# Mutating a minibinder against a DUF1150 family protein

The target is a DUF1150 family protein from Paracoccaceae.

Target sequence: MTDKTNPKAFPAASGQPIVYVREAQRETLPDELKRAPGPIYALHDEAGNQLALTPDRKLAFALARRNDFEPHSVH

Starting binder sequence: GSKSKIEYVIIFPVSSDDENEVYEVEYKTKNRPGVVHLRFTFNKKDLDNPKVEVIAGGDNKELVEEAKENGKEVIKEVIEEEQQ

Folding the sequences together gives this model.
């Protein structure tokens, strides 16, 4: 038996809960955002709940910091 | 927690000119009914006092005030970074 639980978890440097910023897939977006001319970024908590959508990646990071999360970029 | 648990936030830029940045925010927290929709107009020379228009959800005064404060600080931070 192998213990191959090997999550790519980043340790929280600040002690705050971690959230993730990644580009959202078009099919998951609300209809009004599907036609946006550029990428839309999503903010997710560790449980997978989507917390925010924005076309501005800096806004996603700022939102996380202002709400006491430590944001990490993921692919 | 320190703030209401966010159910979702959508923040998007609406327009920008030499003097102003305009953003819109849709904001909903868990444990409260309703969603608010605000429009922020920031003067680039005075980021501490944006004009805030309530587009929808204004009858929920607590949610409106929370959305104003959170949205203002988030957007201000981004505008300040872009000005550097």
């Amino acid at each position: 038996m192998t213990d191959k639980t090997n999550p790519k978890a980043f340790p929280a440097a600040s002690g705050q809960p971690i959230v993730y910023v990644r580009e959202a897939q078009r099919e998951t977006l609300p209809d009004e955002l599907k036609r946006a001319p550029g990428p839309i970024y999503a903010l997710h908590d560790e449980a997978g709940n989507q917390l925010a959508l924005t076309p501005d990646r800096k806004l996603a990071f700022a939102l996380a910091r202002r709400n006491d999360f430590e944001p990490h970029s993921v692919h | 927690g320190s703030k209401s648990k966010i159910e979702y936030v959508i923040i998007f830029p609406v327009s920008s000119d030499d003097e102003n940045e305009v953003y819109e925010v849709e904001y909903k927290t868990k444990n409260r009914p309703g969603v608010v929709h605000l429009r922020f107009t920031f003067n680039k020379k005075d980021l501490d006092n944006p004009k805030v228009e309530v587009i929808a959800g204004g009858d929920n005064k607590e949610l409106v005030e929370e959305a104003k404060e959170n949205g203002k600080e988030v957007i201000k931070e981004v505008i300040e970074e872009e000005q550097q």

Nothing here is measured in an assay; all structures and effects on binding are a model's predictions.

## 1. V54I

Binder V54, in strand 4, has no stable contact with the target. The mutant ranks about the same and is not kept. Isoleucine makes no lasting contact either, so its extra carbon probably matters little to the interface.

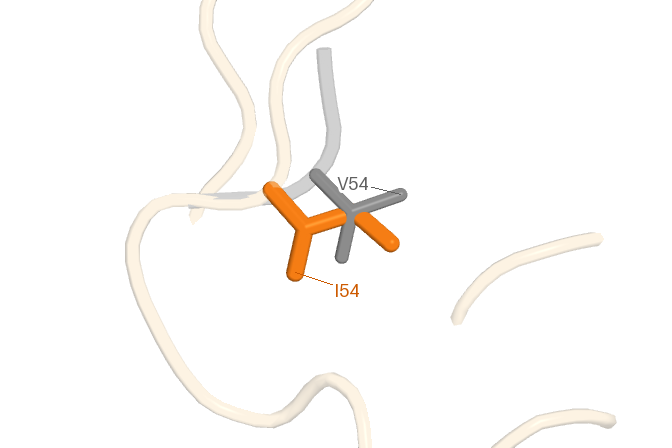
V54I, with the old side chain in gray and the new in orange; target residues, otherwise blue, are too distant to draw. Here and below, any dashes link polar atoms that lie close in one sampled model; some don't hold up in repeat predictions, and the text doesn't count them.

## 2. V9I

Binder V9, in strand 1, forms backbone hydrogen bonds with target L51 and L53 and rests against target L63. Isoleucine is predicted to weaken binding, so valine stays. The mutant cannot be placed reliably on the target. One possibility is that a larger side chain crowds L63 and disturbs the pairing of the strands.

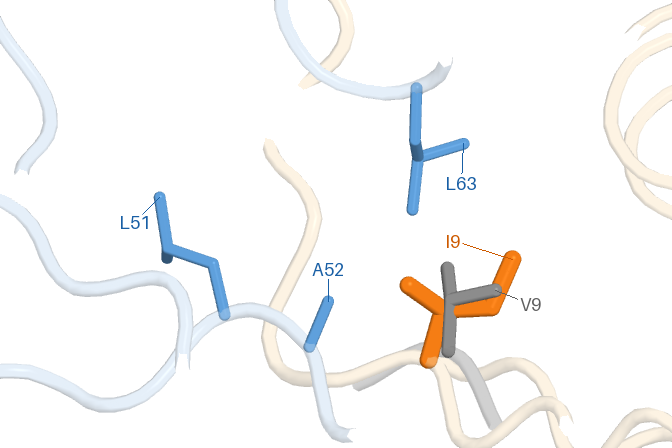
V9I beside target L51, A52 and L63.

## 3. E73A

Binder E73, in helix 1, lies against target R66. Alanine is predicted to be harmless but is not adopted. It still touches R66, which suggests that this contact needs neither the length nor the charge of glutamate. Binder V74 also gains a contact with target L59.

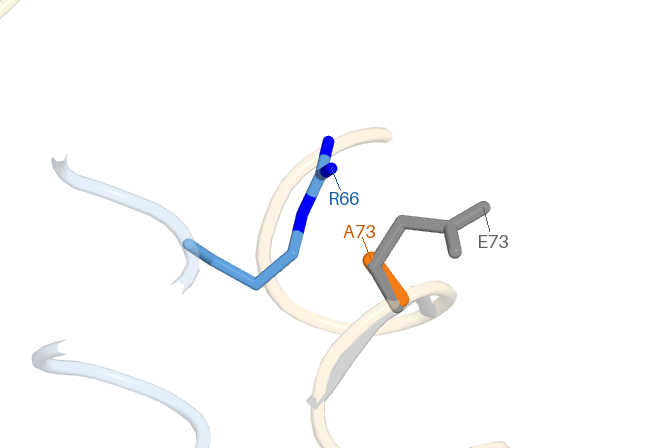
E73A beside target R66, with the old binder overlaid on the new pose.

## 4. K5P

Binder K5 sits in the loop before strand 1, without a persistent target contact. Predicted affinity increases greatly, and K5P enters the working design. Proline has no steady partner either, but binder Y8 now meets target L53. Because proline restricts the backbone, it may help hold the start of the strand in a shape suited to binding.

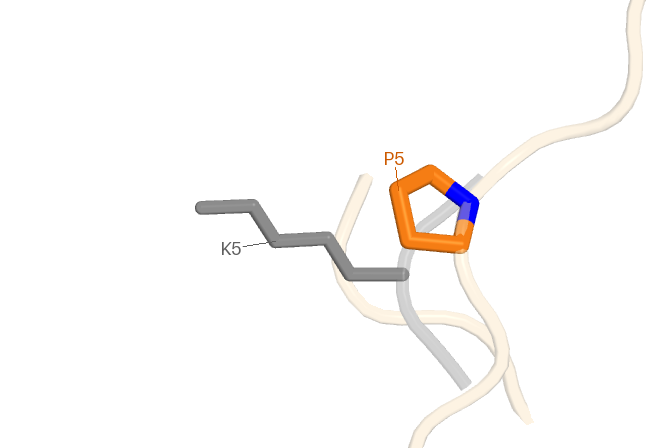
K5P, with no target residue near enough to show.

## 5. S2N

Binder S2, in the same loop, does not engage the target consistently. The mutant ranks far worse than the working design and is dropped. Asparagine also lacks a stable partner, so the contacts leave this large loss unexplained.

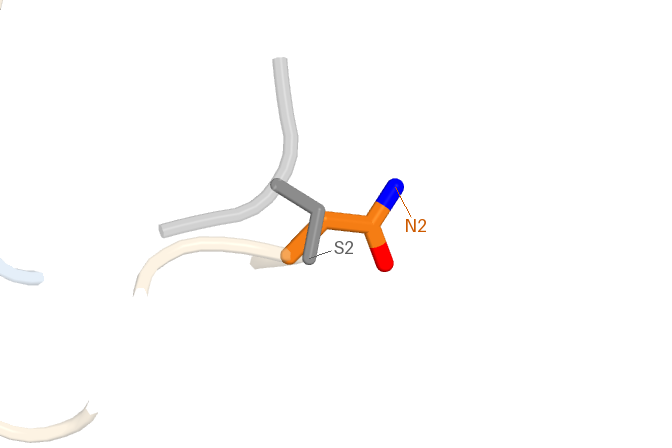
S2N, with no target residue within drawing range.

## 6. E82K

Binder E82, late in helix 1, places its negative charge near that of target D56. Reversing the charge is predicted to be very harmful, and glutamate stays. Lysine forms no lasting contact, so removing the apparent repulsion brings no salt bridge in return. Nearby target K58 may make this spot less welcoming to a positive charge than D56 alone suggests.

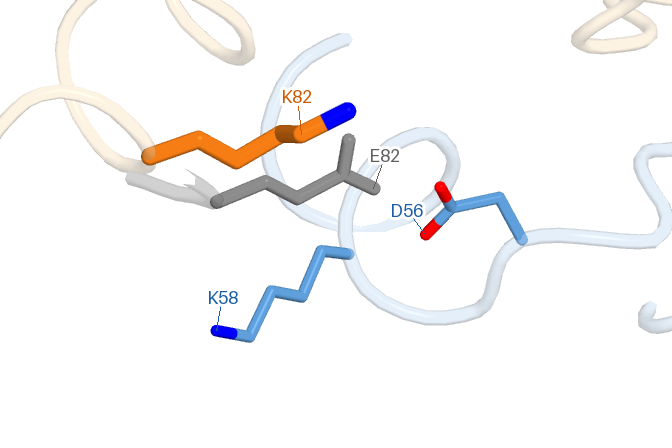
E82K with target D56 and K58.

## 7. Y8S

Binder Y8, in strand 1, leans on target L53. The mutant ranks better, and Y8S joins K5P in the working design. Serine only grazes target L51, while binder K3 gains a contact with target R66. Removing the bulky ring may let the strand and the preceding loop settle more favorably, outweighing the lost contact.

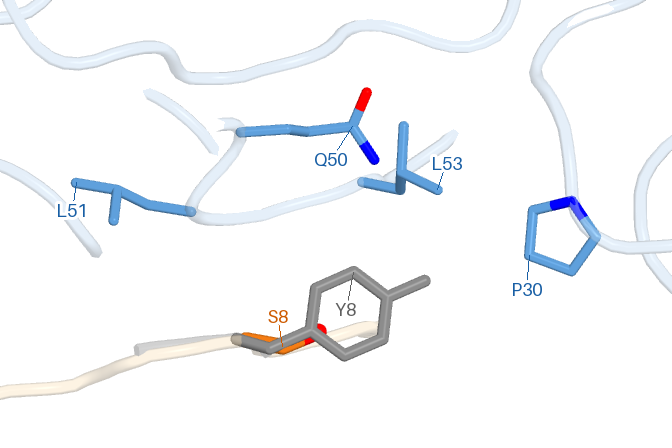
Y8S among target P30, Q50, L51 and L53.

## 8. V78L

Binder V78, in helix 1, sits against K58 and L59 of the target helix. Predicted affinity decreases sharply with leucine, which is rejected. It keeps those neighbors and also reaches target D56, but binder K3 loses target R66 and binder I6 loses a contact with target L63. The longer side chain probably shifts the fit between the helices, at a cost elsewhere.

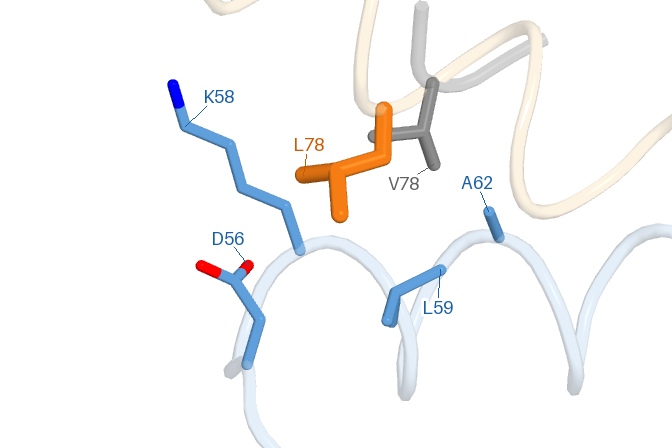
V78L with target D56, K58, L59 and A62.

## 9. E73Q

Binder E73, resting on target R66, becomes its neutral amide counterpart. The ranking hardly moves, and the working design keeps glutamate. Glutamine maintains the contact with R66, although binder K3 loses its own. As with alanine, the negative charge appears dispensable.

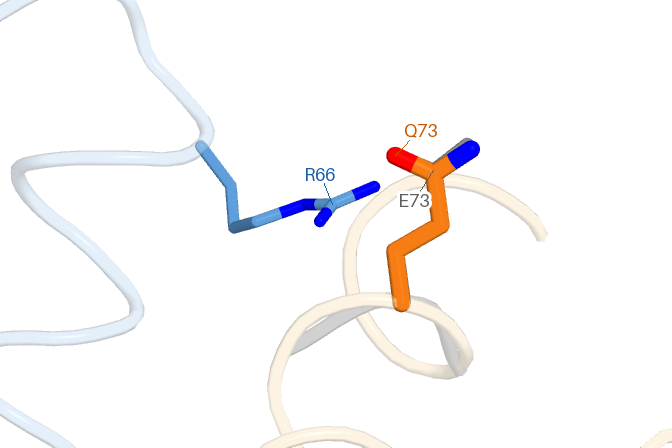
E73Q next to target R66.

## 10. E77M

Binder E77, a helical turn beyond E73, forms a salt bridge with target R65. Methionine is predicted to be harmful and is discarded. It only brushes target A62, and the contacts of binder K3 with target R66 and binder I6 with target L63 disappear. An uncharged side chain cannot replace the salt bridge, which likely contributes to the loss.

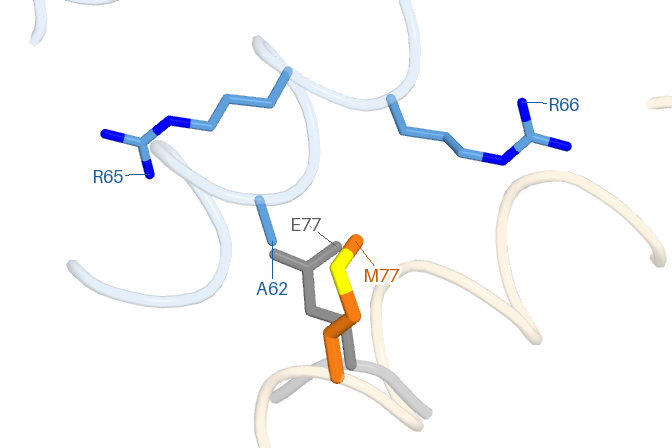
E77M with target A62, R65 and R66.

## 11. E73W and E77W

Binder E73 touches target R66, and binder E77 pairs with target R65. Replacing both with tryptophan is predicted to weaken binding greatly, so neither mutation is kept. W73 lies on target R66 and W77 on target A62, while binder K3 and I6 again lose target R66 and L63, respectively. The missing salt bridge and the added bulk are both plausible causes, but this mutant cannot separate them.

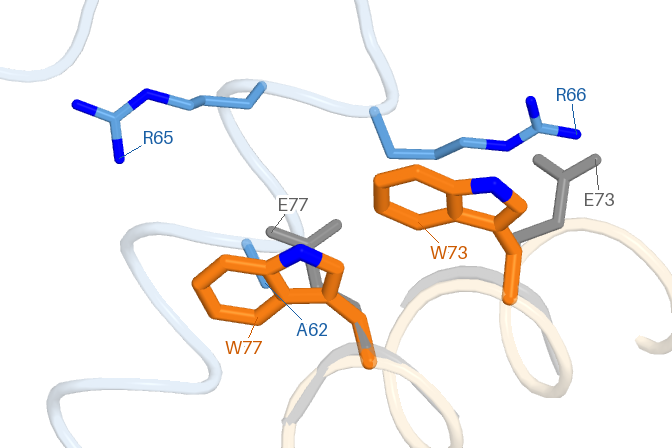
E73W and E77W facing target A62, R65 and R66.

## 12. F12I and Y23L

Binder F12, in strand 1, contacts target P55, and binder Y23, in strand 2, contacts target L59. Together the mutations are predicted to be helpful, and both enter the working design. I12 now lies against target E32 and L33, while L23 only skims target P55 and L59.

Nearby, binder I11 trades a backbone hydrogen bond to target T54 for close contact with T54 and P55. Binder K3 switches from resting on target R66 to hydrogen bonding with its backbone, and binder I6 loses target L63. Smaller aliphatic side chains may let the sheet seat more closely, though neither mutation can be credited alone.

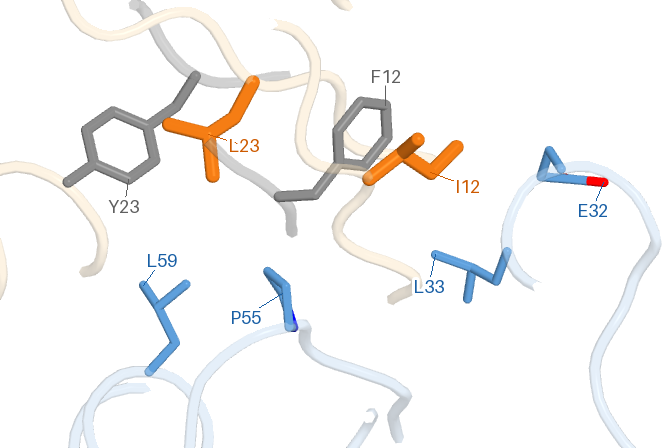
F12I and Y23L with target E32, L33, P55 and L59.

## 13. E7P and V74S

Binder E7, in strand 1, lightly touches target Q50 and L51, while binder V74, in helix 1, nestles among target A62, L63 and R66. The double mutant ranks far worse and is set aside. P7 has faint contacts with target L51, N67 and F69, and S74 keeps A62 and L63 but loses R66.

Binder I6 moves from target N67 to L51, and binder I75 reaches target L59. Binder V9 loses target L63, and binder K3 loses its hydrogen bond. Serine may be too polar for this largely hydrophobic patch, or proline may distort the strand, or both.

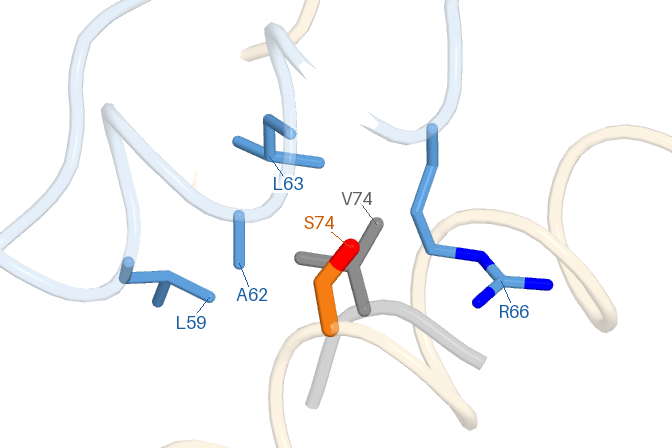
V74S among target L59, A62, L63 and R66.

## 14. S8I

Binder S8 makes only a glancing contact with target L51. With isoleucine, predicted affinity decreases steeply, so serine remains. I8 just reaches target Q50 and L51. Target R66 loses its hydrogen bond from binder K3 and the salt bridge that binder E77 now makes with it in the working design, and binder I10 parts from target L33. Serine outranks both tyrosine and isoleucine, suggesting that this position suits a small, polar residue.

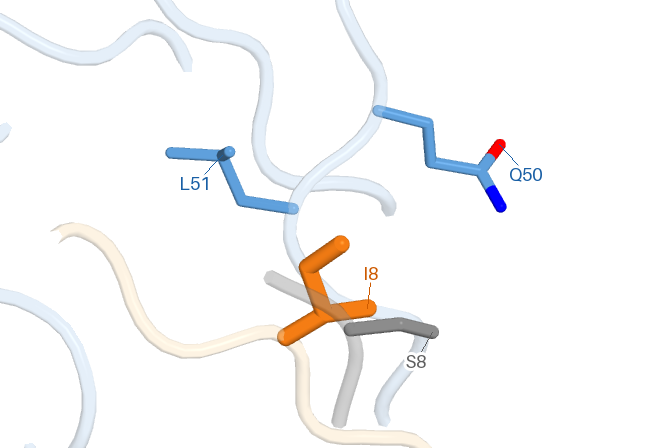
S8I beside target Q50 and L51.

## 15. I11F

Binder I11 pairs its backbone with target L53 and touches target T54, P55 and L59. Phenylalanine is predicted to be harmless, but is not carried forward. It preserves the backbone pairing and the T54 and L59 contacts. Binder I6 gains target L63, while binder I10 and P13 lose target L33 and A36, respectively. The site seems to accept a larger hydrophobic group, with gains and losses roughly balancing.

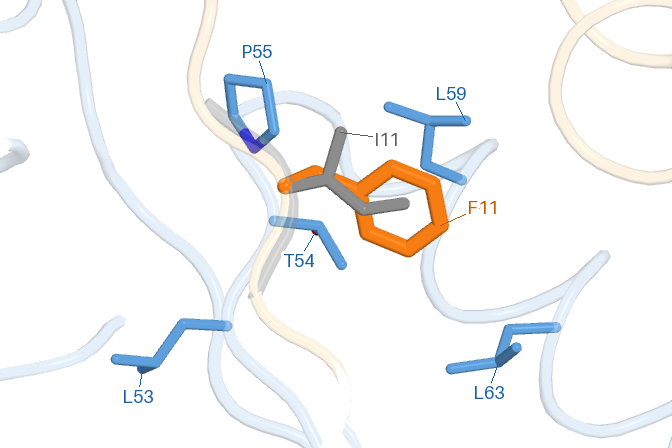
I11F with target L53, T54, P55, L59 and L63.

## 16. E7K and N60L

Binder E7 brushes target Q50 and L51, whereas binder N60 sits in a loop with no regular target partner. The pair of mutations is predicted to be very harmful and is dropped. K7 keeps the same light contacts, and L60 gains none. Binder K3 loses its hydrogen bond to target R66, and binder I6 leaves target N67 and F69. The N-terminal loop appears to be dislodged, but which mutation is responsible remains open.

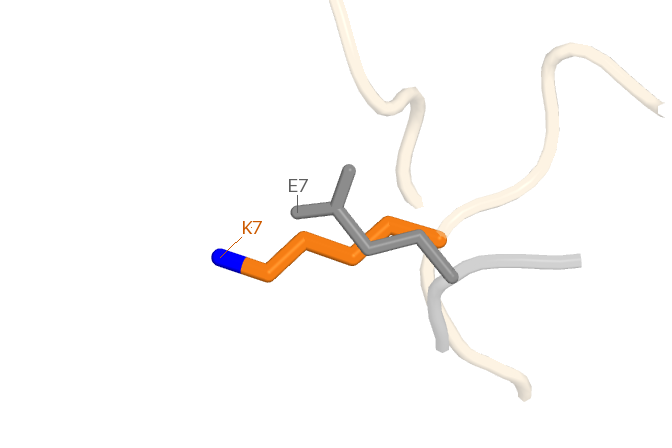
E7K, with no target residue close enough to appear.

## 17. N70Q

Binder N70, in helix 1, hydrogen bonds with target N67. Predicted affinity is essentially unchanged, and asparagine stays. Glutamine makes the same bond, although binder I11 loses target L59. An amide of either length seems to serve here.

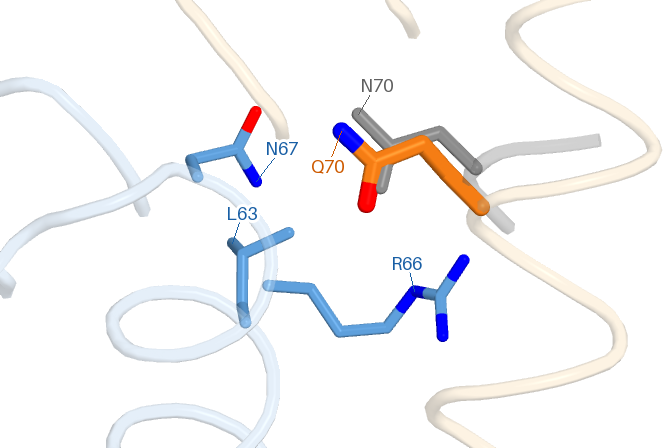
N70Q near target L63, R66 and N67.

## 18. E26R

Binder E26, in strand 2, lies near target E32, which is also negative. The mutant ranks about level with the working design and is not adopted. Arginine turns the like-charge pairing into a salt bridge with E32. The cost of shedding water and ordering a long side chain may offset that attraction.

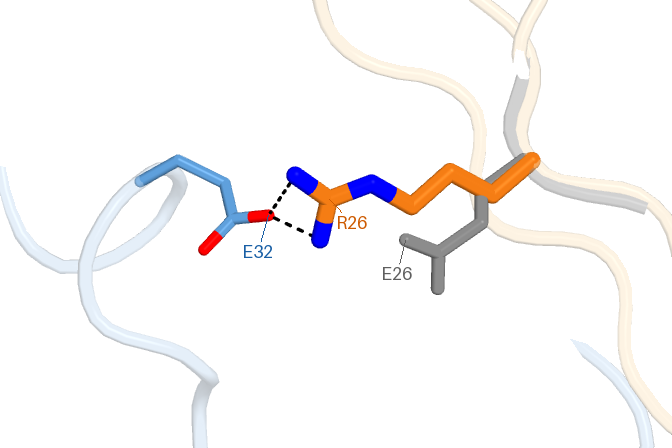
E26R opposite target E32.

## 19. E73S

In the working design, binder E73 lies against target R66 and forms both a salt bridge and a backbone hydrogen bond with it. Serine is predicted to be harmless, and the working design stays as it is. Of those interactions only the salt bridge goes, while binder E81 gains a contact with target K58. This agrees with alanine and glutamine: the charge at position 73 seems to add little.

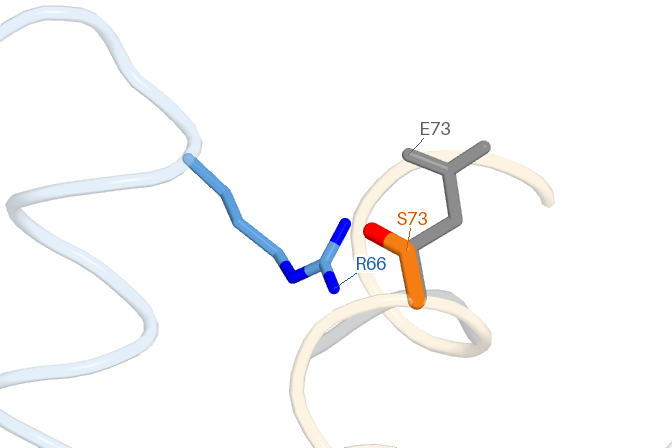
E73S alongside target R66.

## The final design and what the target favors

The best design carries K5P, Y8S, F12I and Y23L. It ranks far better than the starting binder, and its interface is predicted with confidence.

Final binder sequence: GSKSPIESVIIIPVSSDDENEVLEVEYKTKNRPGVVHLRFTFNKKDLDNPKVEVIAGGDNKELVEEAKENGKEVIKEVIEEEQQ

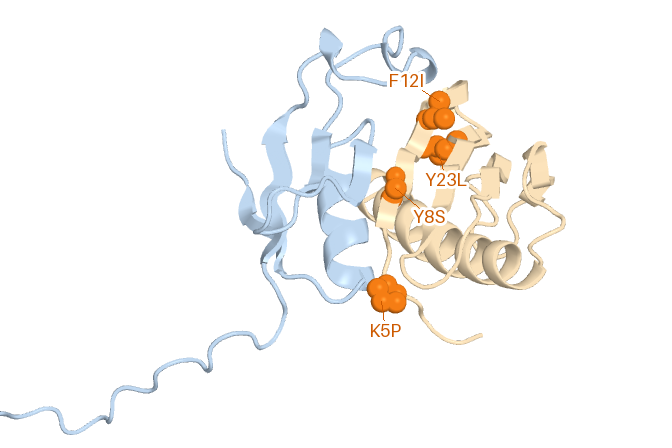
The final complex, with the target in pale blue, the binder in pale orange and the side chains changed from the start as orange spheres.

The predictions favor a binder that pairs a strand with target L51 and L53 and lays a helix against the target helix spanning K58 to N67. Binder positions 9 and 11 supply the backbone pairing. Position 9 prefers valine to isoleucine, whereas position 11 accepts isoleucine or phenylalanine. Binder I10, I12 and P13 extend the nonpolar surface toward target L33, A36 and P55, and aliphatic residues at binder positions 12 and 23 are favored over aromatic ones as a pair. Leading into the strand, the predictions favor proline at 5 and a small serine at 8, as well as serine over asparagine at 2, despite their scant direct contact.

On the binder helix, the favored pattern is an amide at 70 for target N67, compact valines at 74 and 78, and glutamate at 77 for target R65 or R66. The evidence for V74 comes only from its contacts and a double mutant. Position 73 tolerates alanine, glutamine or serine.

The predictions argue against extra bulk at binder positions 8, 9 and 78, hydrophobic replacements for E77, and the combinations E7P with V74S and E7K with N60L. They also give no reward for simply reversing a like charge across the interface: arginine at binder position 26 is predicted to leave binding about the same, and lysine at 82 to weaken it greatly.